# Designing a minibinder for an SseB family protein

Our target is an SseB family protein from Pseudonocardiaceae.

Target sequence: MREPELVTVSREVWRRRQEPSAFDRAFAQATVYAERLPDRPGVVASSLPGKGRWVLAFSTLERLERRLGAVPWLSTTGSDLLDQLPHGLGVLLDVGDEHGLPLLPQPGGRARFGGARLPPRPGTANPAP

Starting binder: MDFEEEPDEGYAYVEYYLNKYLAEGMSDKEAAKATVNKVLAPDYNEEQKEVLEDKIRERYGLQ

Folding the sequences together gives this model.
């Protein structure tokens, strides 16, 4: 049984045998699987309780099917996946597996530290004008 | 006009909570740890949480 290189790198990062950025590089080069939108190009993003919105990516189709069942899916490179995401979305690799590792959101165009308050606002009674 | 938007779910909550904890006066290390515990736990053991804290500090330019 042979695991994708991405899984091997993920495990080594967890064991602190490689730096966290090694995972980011391996992810960008890997083939990953994600649930696709049924009617247009793009991937599904999932709202997870307490965690916000994440794309669930999988290292193998078997892992995707085990977690999500029979859903429309696509495969692409990790870099191509990341290029199509809004900067505020994160990616969770192989959710439900011990080696699973998040790819943290790219800082958005509005990401600010040290005094910035940019909390996303829940839907309010005051909709957009 | 699409309008039925649920609460702001365009973002992973990592940056939101990190900024909240920093604004509350936590140090960079405390805020990163609190963020992991709030957003990413309980799915991770203690060694994994340390890795995730390092990822947060690196991604968001913290000490």
């Amino acid at each position: 049984m042979r695991e994708p290189e991405l899984v091997t790198v993920s495990r080594e990062v967890w064991r602190r045998r490689q730096e966290p950025s090694a995972f980011d590089r391996a992810f960008a080069q890997a083939t990953v699987y994600a649930e696709r939108l049924p009617d247009r190009p793009g991937v599904v993003a999932s709202s997870l309780p307490g965690k916000g919105r994440w794309v669930l990516a999988f290292s193998t189709l078997e892992r995707l099917e085990r977690r999500l069942g029979a859903v429309p899916w696509l495969s692409t490179t990790g870099s191509d996946l990341l290029d199509q995401l809004p900067h505020g979305l994160g990616v969770l690799l192989d959710v439900g597996d011990e080696h699973g590792l998040p790819l943290l959101p790219q800082p958005g165009g509005r990401a600010r530290f040290g005094g910035a308050r940019l909390p996303p606002r829940p839907g309010t009674a005051n909709p957009a004008p | 006009m699409d309008f039925e938007e649920e609460p702001d779910e365009g973002y992973a909550y990592v940056e939101y909570y990190l900024n909240k904890y920093l604004a509350e006066g936590m140090s960079d290390k405390e805020a990163a740890k609190a963020t992991v515990n709030k957003v990413l736990a309980p799915d991770y053991n203690e060694e994994q949480k340390e890795v995730l804290e390092d990822k947060i500090r690196e991604r968001y330019g913290l000490q």

Every structure and outcome here comes from prediction, and nothing has been measured.

## Candidate 1

We begin in the binder's third helix, changing Ile56 to Val and Glu58 to Gln. The pair scores above the starting design.

Valine, one carbon smaller, still rests against the target's Leu104. Glu58 only grazed the target's Pro20 and Ser21, whereas glutamine lies against Ser21 and hydrogen bonds to its backbone. Nearby contacts rearrange, and the binder's Arg59 loses its salt bridge to the target's Asp24. The new hydrogen bond may explain the gain, though we cannot separate the mutations. Both go into the running best.

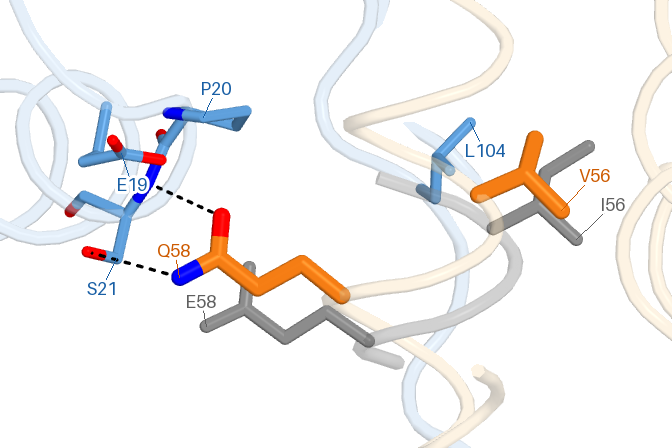
Ile56 to Val and Glu58 to Gln near the target's Pro20, Ser21 and Leu104, with old side chains gray, new ones orange and target residues blue. The close-ups each come from a single predicted structure, whose polar contacts are dashed; the description keeps to bonds found in a majority of the models.

## Candidate 2

Next come Glu15 to Val in the first helix and Val51 to Lys in the third. Together they are predicted to be strongly deleterious.

Glu15 lay against the target's Pro107 and hydrogen bonded to the backbone of Gly108, which a valine side chain cannot do. Val51 nestled against the target's Val13, Trp14 and Arg16, where lysine would bring positive charge beside an arginine. Either could matter, but the model cannot place this binder reliably, and we keep neither.

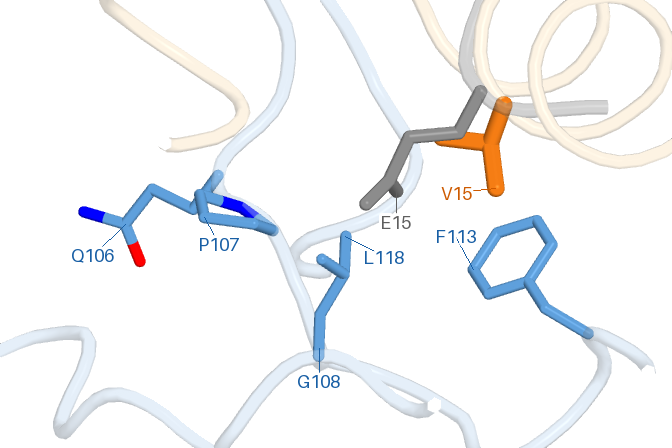
Glu15 to Val, overlaid on the earlier pose, near the target's Pro107 and Gly108.

## Candidate 3

Now take a single mutation in the first helix, Asn19 to Tyr. It scores far below the running best.

The asparagine only brushed the target's Ala116, yet with tyrosine no dependable complex emerges. So slight a contact does not explain the result. Asn19 stays for now.

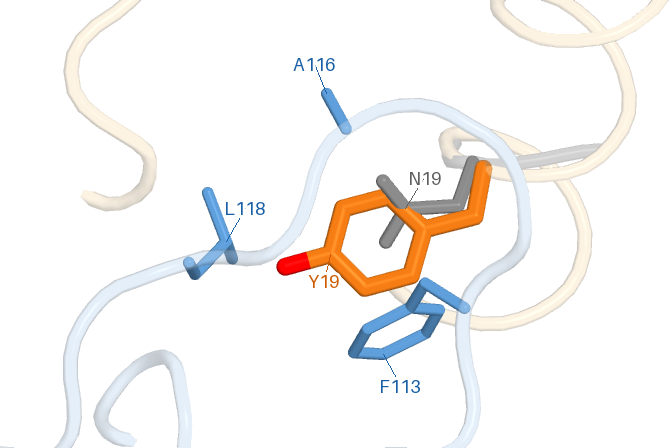
Asn19 to Tyr, overlaid on the earlier pose, near the target's Phe113, Ala116 and Leu118.

## Candidate 4

Here we have Pro42 to Glu, in the loop after the second helix, and Leu52 to Ala, in the third helix. We expect this combination to hurt badly.

Pro42 had no lasting contact with the target, but Leu52 sat against its Trp14 and Pro102. Alanine would leave much of that nonpolar space empty, and losing proline might loosen the binder's loop. With the binding arrangement uncertain, both remain guesses, and we drop the pair.

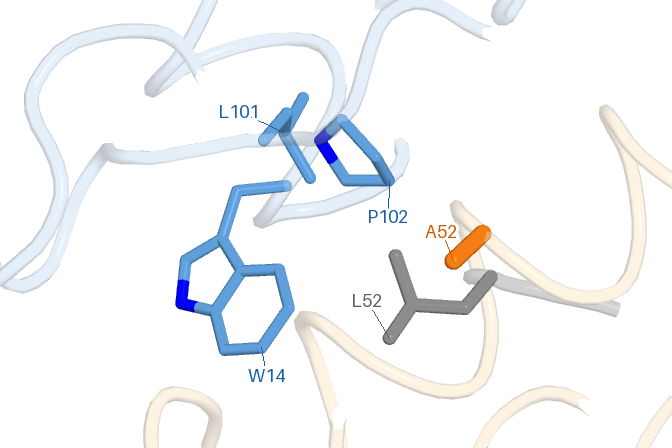
Leu52 to Ala beside the target's Trp14, Leu101 and Pro102.

## Candidate 5

We move to the binder's N-terminal loop for Glu4 to Pro. This mutation is predicted to strengthen binding.

Neither residue touches the target consistently, and the only interface change is that the binder's Glu15 stops leaning on the target's Pro107. Proline might restrain a floppy tail, but the contacts offer no explanation. Pro4 joins the running best.

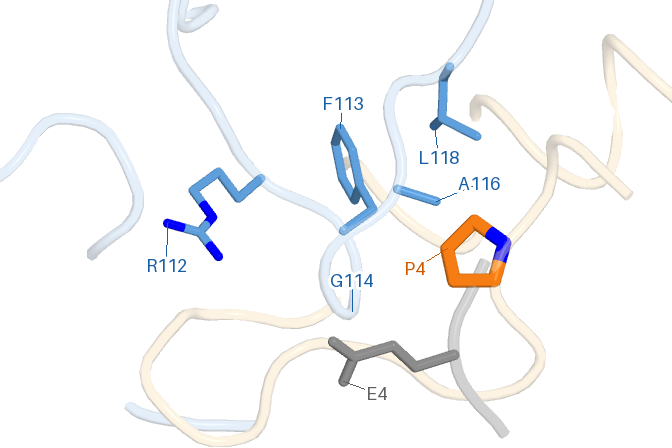
Glu4 to Pro, with the target's Arg112, Phe113 and Leu118.

## Candidate 6

What about Glu15 to Val on its own? It is predicted to weaken binding sharply.

In the running best, this glutamate's one contact is the hydrogen bond to the backbone of the target's Gly108. Valine cannot supply it, and its branched side chain also suits helices less well. Whichever matters more, the binder finds no convincing position. This mutation alone could therefore account for candidate 2, and we retain Glu15.

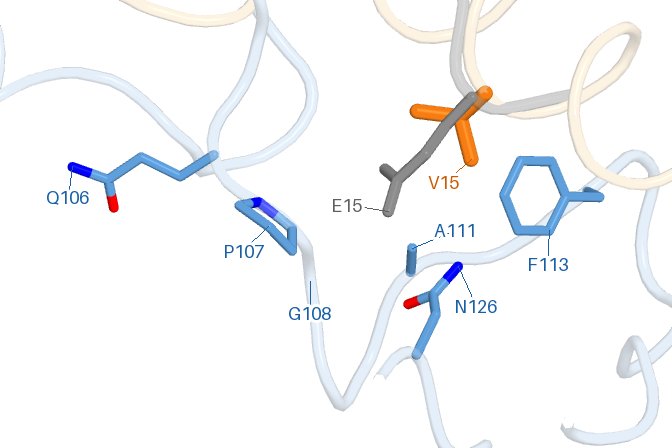
Glu15 to Val, overlaid on the earlier pose, beside the target's Gln106, Pro107 and Gly108.

## Candidate 7

Two neighbors in the third helix change together, Glu50 to Arg and Val51 to Pro. The candidate scores well below the running best, by a large margin.

Glu50 formed a salt bridge with the target's Arg16, so arginine would turn attraction into repulsion. Proline removes the valine that fitted against the target's Val13, Trp14 and Arg16, and it tends to break helices. These are inferences, since no trustworthy pose is predicted. We discard both.

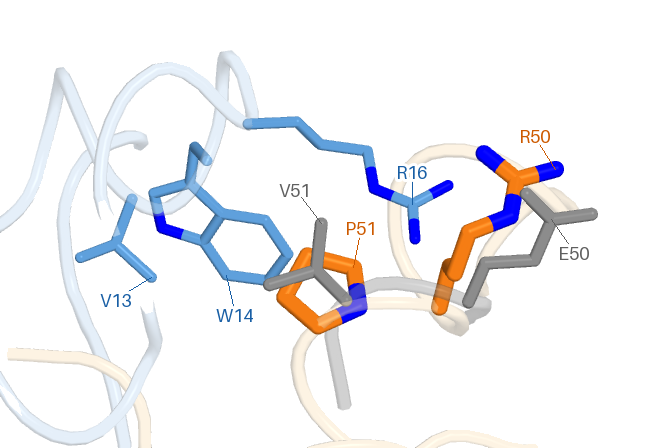
Glu50 to Arg and Val51 to Pro, overlaid on the earlier pose, near the target's Val13, Trp14 and Arg16.

## Candidate 8

Back in the first helix, we pair Tyr16 to Leu with Asn19 to Tyr. The prediction is again strongly deleterious.

Neither original residue holds a steady contact with the target in the running best, yet the model cannot settle on a complex. The binder's own packing might be disturbed, but the interface gives us no reason. We set this pair aside.

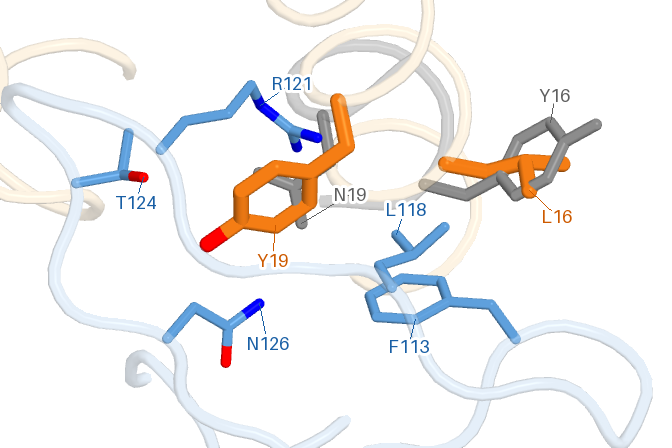
Tyr16 to Leu and Asn19 to Tyr, overlaid on the earlier pose, with the target's Phe113, Leu118 and Arg121.

## Candidate 9

Both mutations here fall in the N-terminal loop, Pro4 to Lys and Tyr11 to Gln. They are expected to hurt.

Position 4 still makes no regular contact. Tyr11 lay on the target's Gly88 and paired backbone to backbone with Arg53. Glutamine instead bonds to the backbones of the target's Gly88 and Pro105 and touches Leu104. The binder shifts, and its Ala12 and Tyr13 lose their backbone bonds to the target's Arg53 and Lys51.

Notice that the new contacts come at the expense of pairing with a target strand. That probably costs something, though losing Pro4 may too. The running best stands.

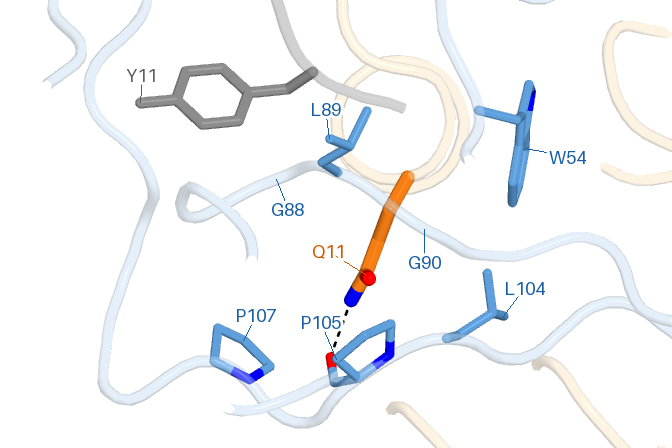
Tyr11 to Gln, with the old binder overlaid on the new pose, near the target's Gly88, Leu104 and Pro105.

## Candidate 10

In the same loop, we try Glu9 to Arg. Predicted binding becomes much weaker.

Glu9 makes only glancing contact with the target's Arg53, and the variant has no well-defined placement. Repulsion between two arginines is plausible, although that faint contact is thin evidence for so large an effect. We keep the glutamate.

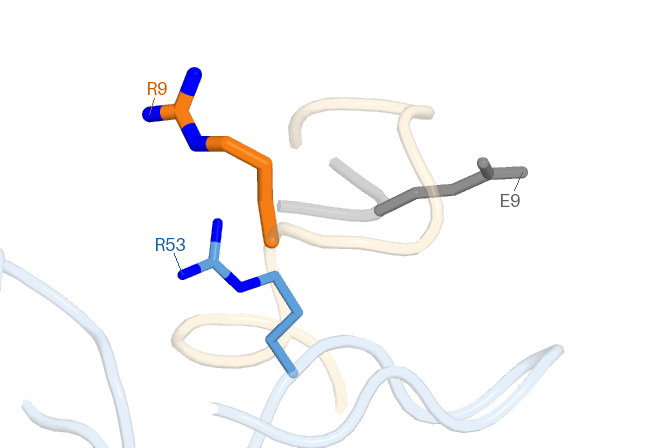
Glu9 to Arg beside the target's Arg53.

## Candidate 11

This candidate combines Leu22 to Ile in the first helix with Ala41 to Tyr just after the second. It scores far below the running best.

Neither original residue engaged the target steadily. Isoleucine does not either, but the tyrosine reaches the target's Lys51. The binder moves and picks up some nonpolar contacts, while its Tyr11 and Tyr13 lose their backbone bonds to the target's Arg53 and Lys51. Again, added contact seems a poor exchange for strand pairing. Neither mutation is kept.

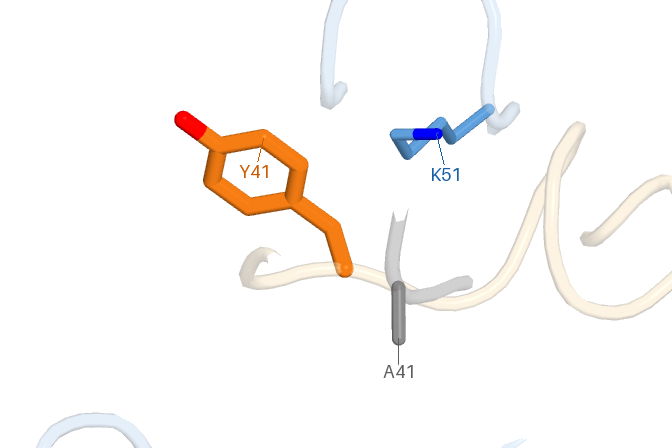
Ala41 to Tyr beside the target's Lys51.

## Candidate 12

Now consider Glu6 to Met in the N-terminal loop and Arg59 to Glu in the third helix. These are expected to hurt a great deal.

Glu6 had no persistent partner. Arg59, however, hydrogen bonded to the backbone of the target's Leu104 and Pro105 and lay along Leu104 and Gln106. Glutamate cannot donate those bonds and would put negative charge near the target's Asp24. That makes it the likelier cause, though we have no reliable structure to check. We leave both behind.

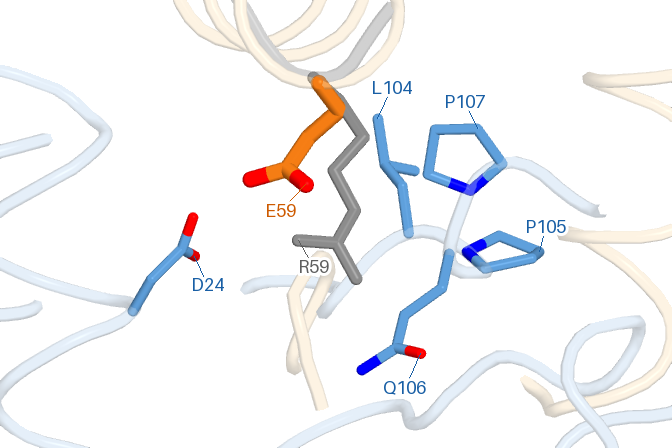
Arg59 to Glu, overlaid on the earlier pose, near the target's Asp24, Leu104 and Pro105.

## Candidate 13

Staying with the third helix, we make Asp54 to Tyr and Val56 to Thr. The two are predicted to weaken binding substantially.

Tyrosine gives up the aspartate's salt bridge with the target's Arg16, gaining a hydrogen bond to Glu19 and contact with Pro20. Threonine is valine's size but more polar, and it scarcely reaches the target's Leu104. The binder's Gln58 also stops resting on the target's Ser21. The lost charge pair and nonpolar contact probably outweigh the gains, so Asp54 and Val56 stay.

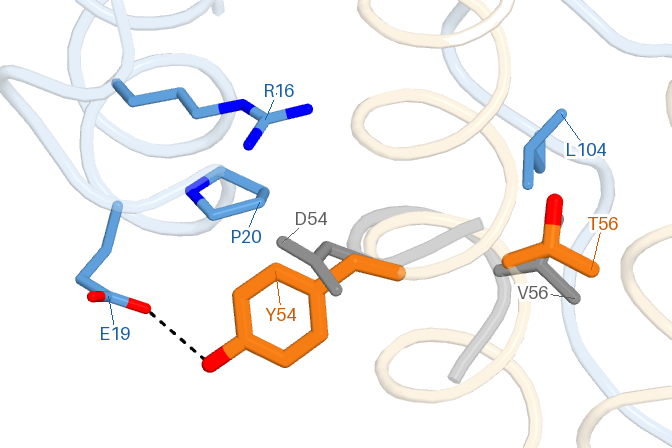
Asp54 to Tyr and Val56 to Thr among the target's Arg16, Glu19, Pro20 and Leu104.

## Candidate 14

Take Tyr13 to Ile and Leu22 to Ile, both in the first helix. This pair is predicted to be highly deleterious.

Tyr13 covered the target's Gly50, Lys51 and Gly52 and made a backbone bond to Lys51. Isoleucine keeps only some packing on Lys51. The pose changes, and the binder's Tyr11 and Ala12 both come unpaired from the target's Arg53.

A flat ring may suit this glycine-rich surface better than a branched chain. Still, Ile22, which makes no steady contact, was also present when candidate 11 shifted, so it could share responsibility. We adopt neither.

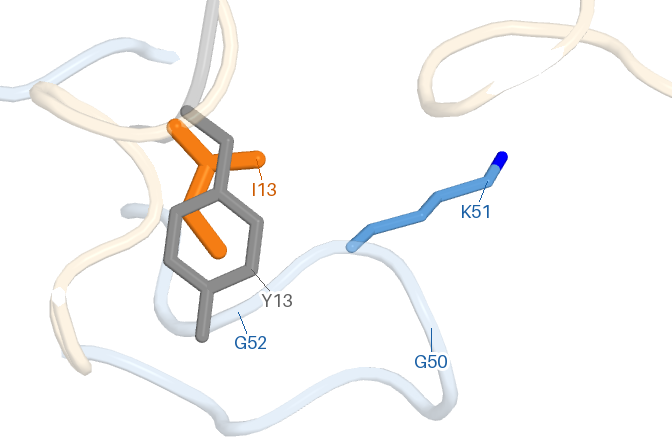
Tyr13 to Ile against the target's Gly50, Lys51 and Gly52.

## Candidate 15

Here Asn19 to Tyr in the first helix accompanies Lys55 to Met in the third. The combination scores above the running best.

Position 19 has no steady target contact before or after. Lys55 lay against the target's Pro20 and Pro102, with a salt bridge to Asp24 and a hydrogen bond to the Pro102 backbone. Methionine gives up those polar bonds and fits among the target's Pro20, Leu101, Pro102 and Leu104.

An uncharged, flexible chain suits such nonpolar surroundings and is the likelier source of the gain, though it is not tested alone. Remember that Tyr19 appeared in two poorly scoring candidates, so its effect seems to depend on context. We carry both mutations forward.

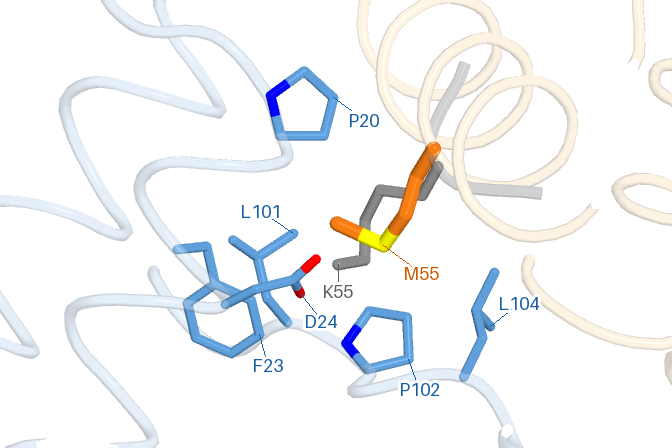
Lys55 to Met among the target's Pro20, Asp24, Leu101, Pro102 and Leu104.

## Candidate 16

Next we combine Tyr11 to His in the N-terminal loop with Leu40 to Phe in the second helix. The result is predicted to be about neutral.

Unlike the earlier glutamine, histidine preserves the backbone bond to the target's Arg53 as well as the contact with Gly88, suggesting that a ring suits this spot. Phenylalanine keeps leucine's contacts with the target's Trp54 and Leu104 and adds Pro102, but loses a backbone hydrogen bond to Lys51. The binder's Asp43 gains a salt bridge to that lysine, while its Tyr60 leaves the target's Leu104. These trades appear to cancel, and the running best is unchanged.

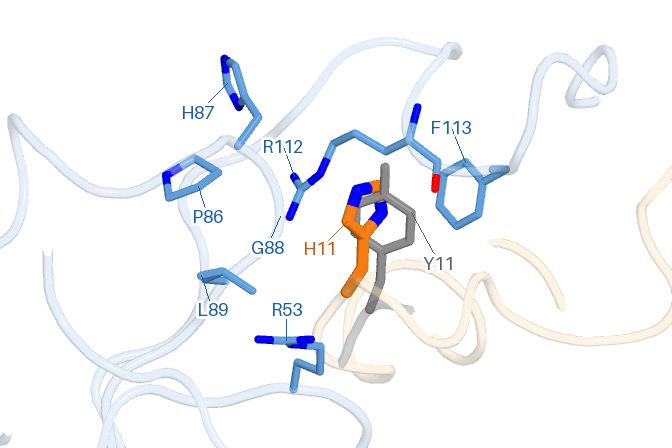
Tyr11 to His near the target's Arg53, Pro86 and Gly88.

## Candidate 17

Consider Ala12 to Pro, just before the first helix, with Glu50 to Lys in the third. We expect them to hurt.

Ala12 made backbone bonds to the target's Arg53 and Gly88 and touched Trp54 and Pro105. Proline, which has no backbone amide hydrogen, loses both bonds and merely rests on Gly88 and Pro105. Lys50 hardly contacts the target's Arg16, where glutamate had a salt bridge. Either loss could explain the decline, and we keep neither mutation.

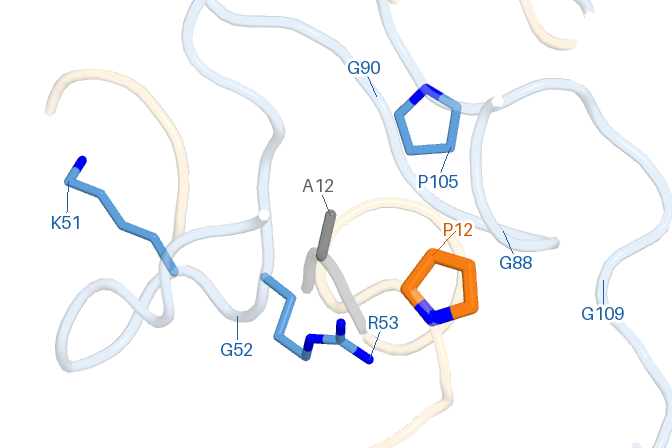
Ala12 to Pro near the target's Arg53, Gly88 and Pro105.

## What this target wants from a binder

The overall best is candidate 15, carrying Glu4 to Pro, Asn19 to Tyr, Lys55 to Met, Ile56 to Val and Glu58 to Gln. It scores far above the starting design, and its interface is predicted with confidence.

Final sequence: MDFPEEPDEGYAYVEYYLYKYLAEGMSDKEAAKATVNKVLAPDYNEEQKEVLEDMVRQRYGLQ

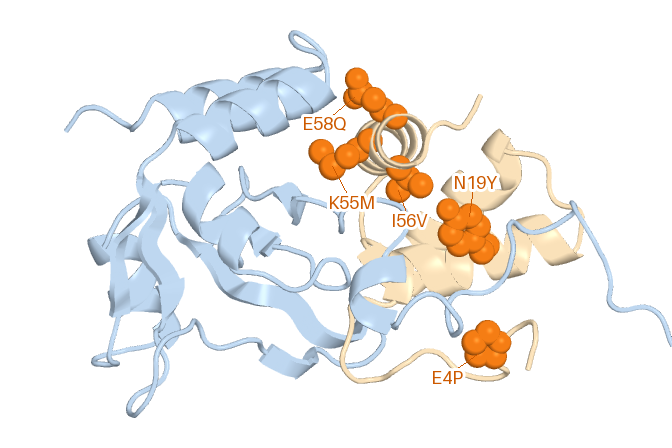
The whole final complex, with the target pale blue, the binder pale orange and side chains that differ from the start as orange spheres.

The predictions favor, first, backbone pairing between binder positions 11 to 13 and the target's Lys51, Arg53 and Gly88. That appears to work best with a ring at 11, alanine at 12 and tyrosine at 13. Just beyond, glutamate at 15 reaches the backbone of the target's Gly108.

Second, they favor nonpolar side chains at binder positions 40, 51, 52, 55 and 56, covering the target's Trp14, Trp54 and the stretch from Leu101 to Leu104. The binder's Tyr60 extends that cover to the target's Pro107.

Third, they favor matching polar partners around the edge: acids at binder positions 50 and 54 for the target's Arg16, glutamine at 58 for Ser21, and arginine at 59, whose salt bridge to Asp24 is back in the final model.

Since most mutations come in pairs, the cautions are partly inferred. The predictions argue against reversing charge at binder positions 9, 50 or 59, putting proline at 12 or 51, and making the nonpolar patch much smaller or more polar. They also argue against any added contact that pulls the paired backbones apart.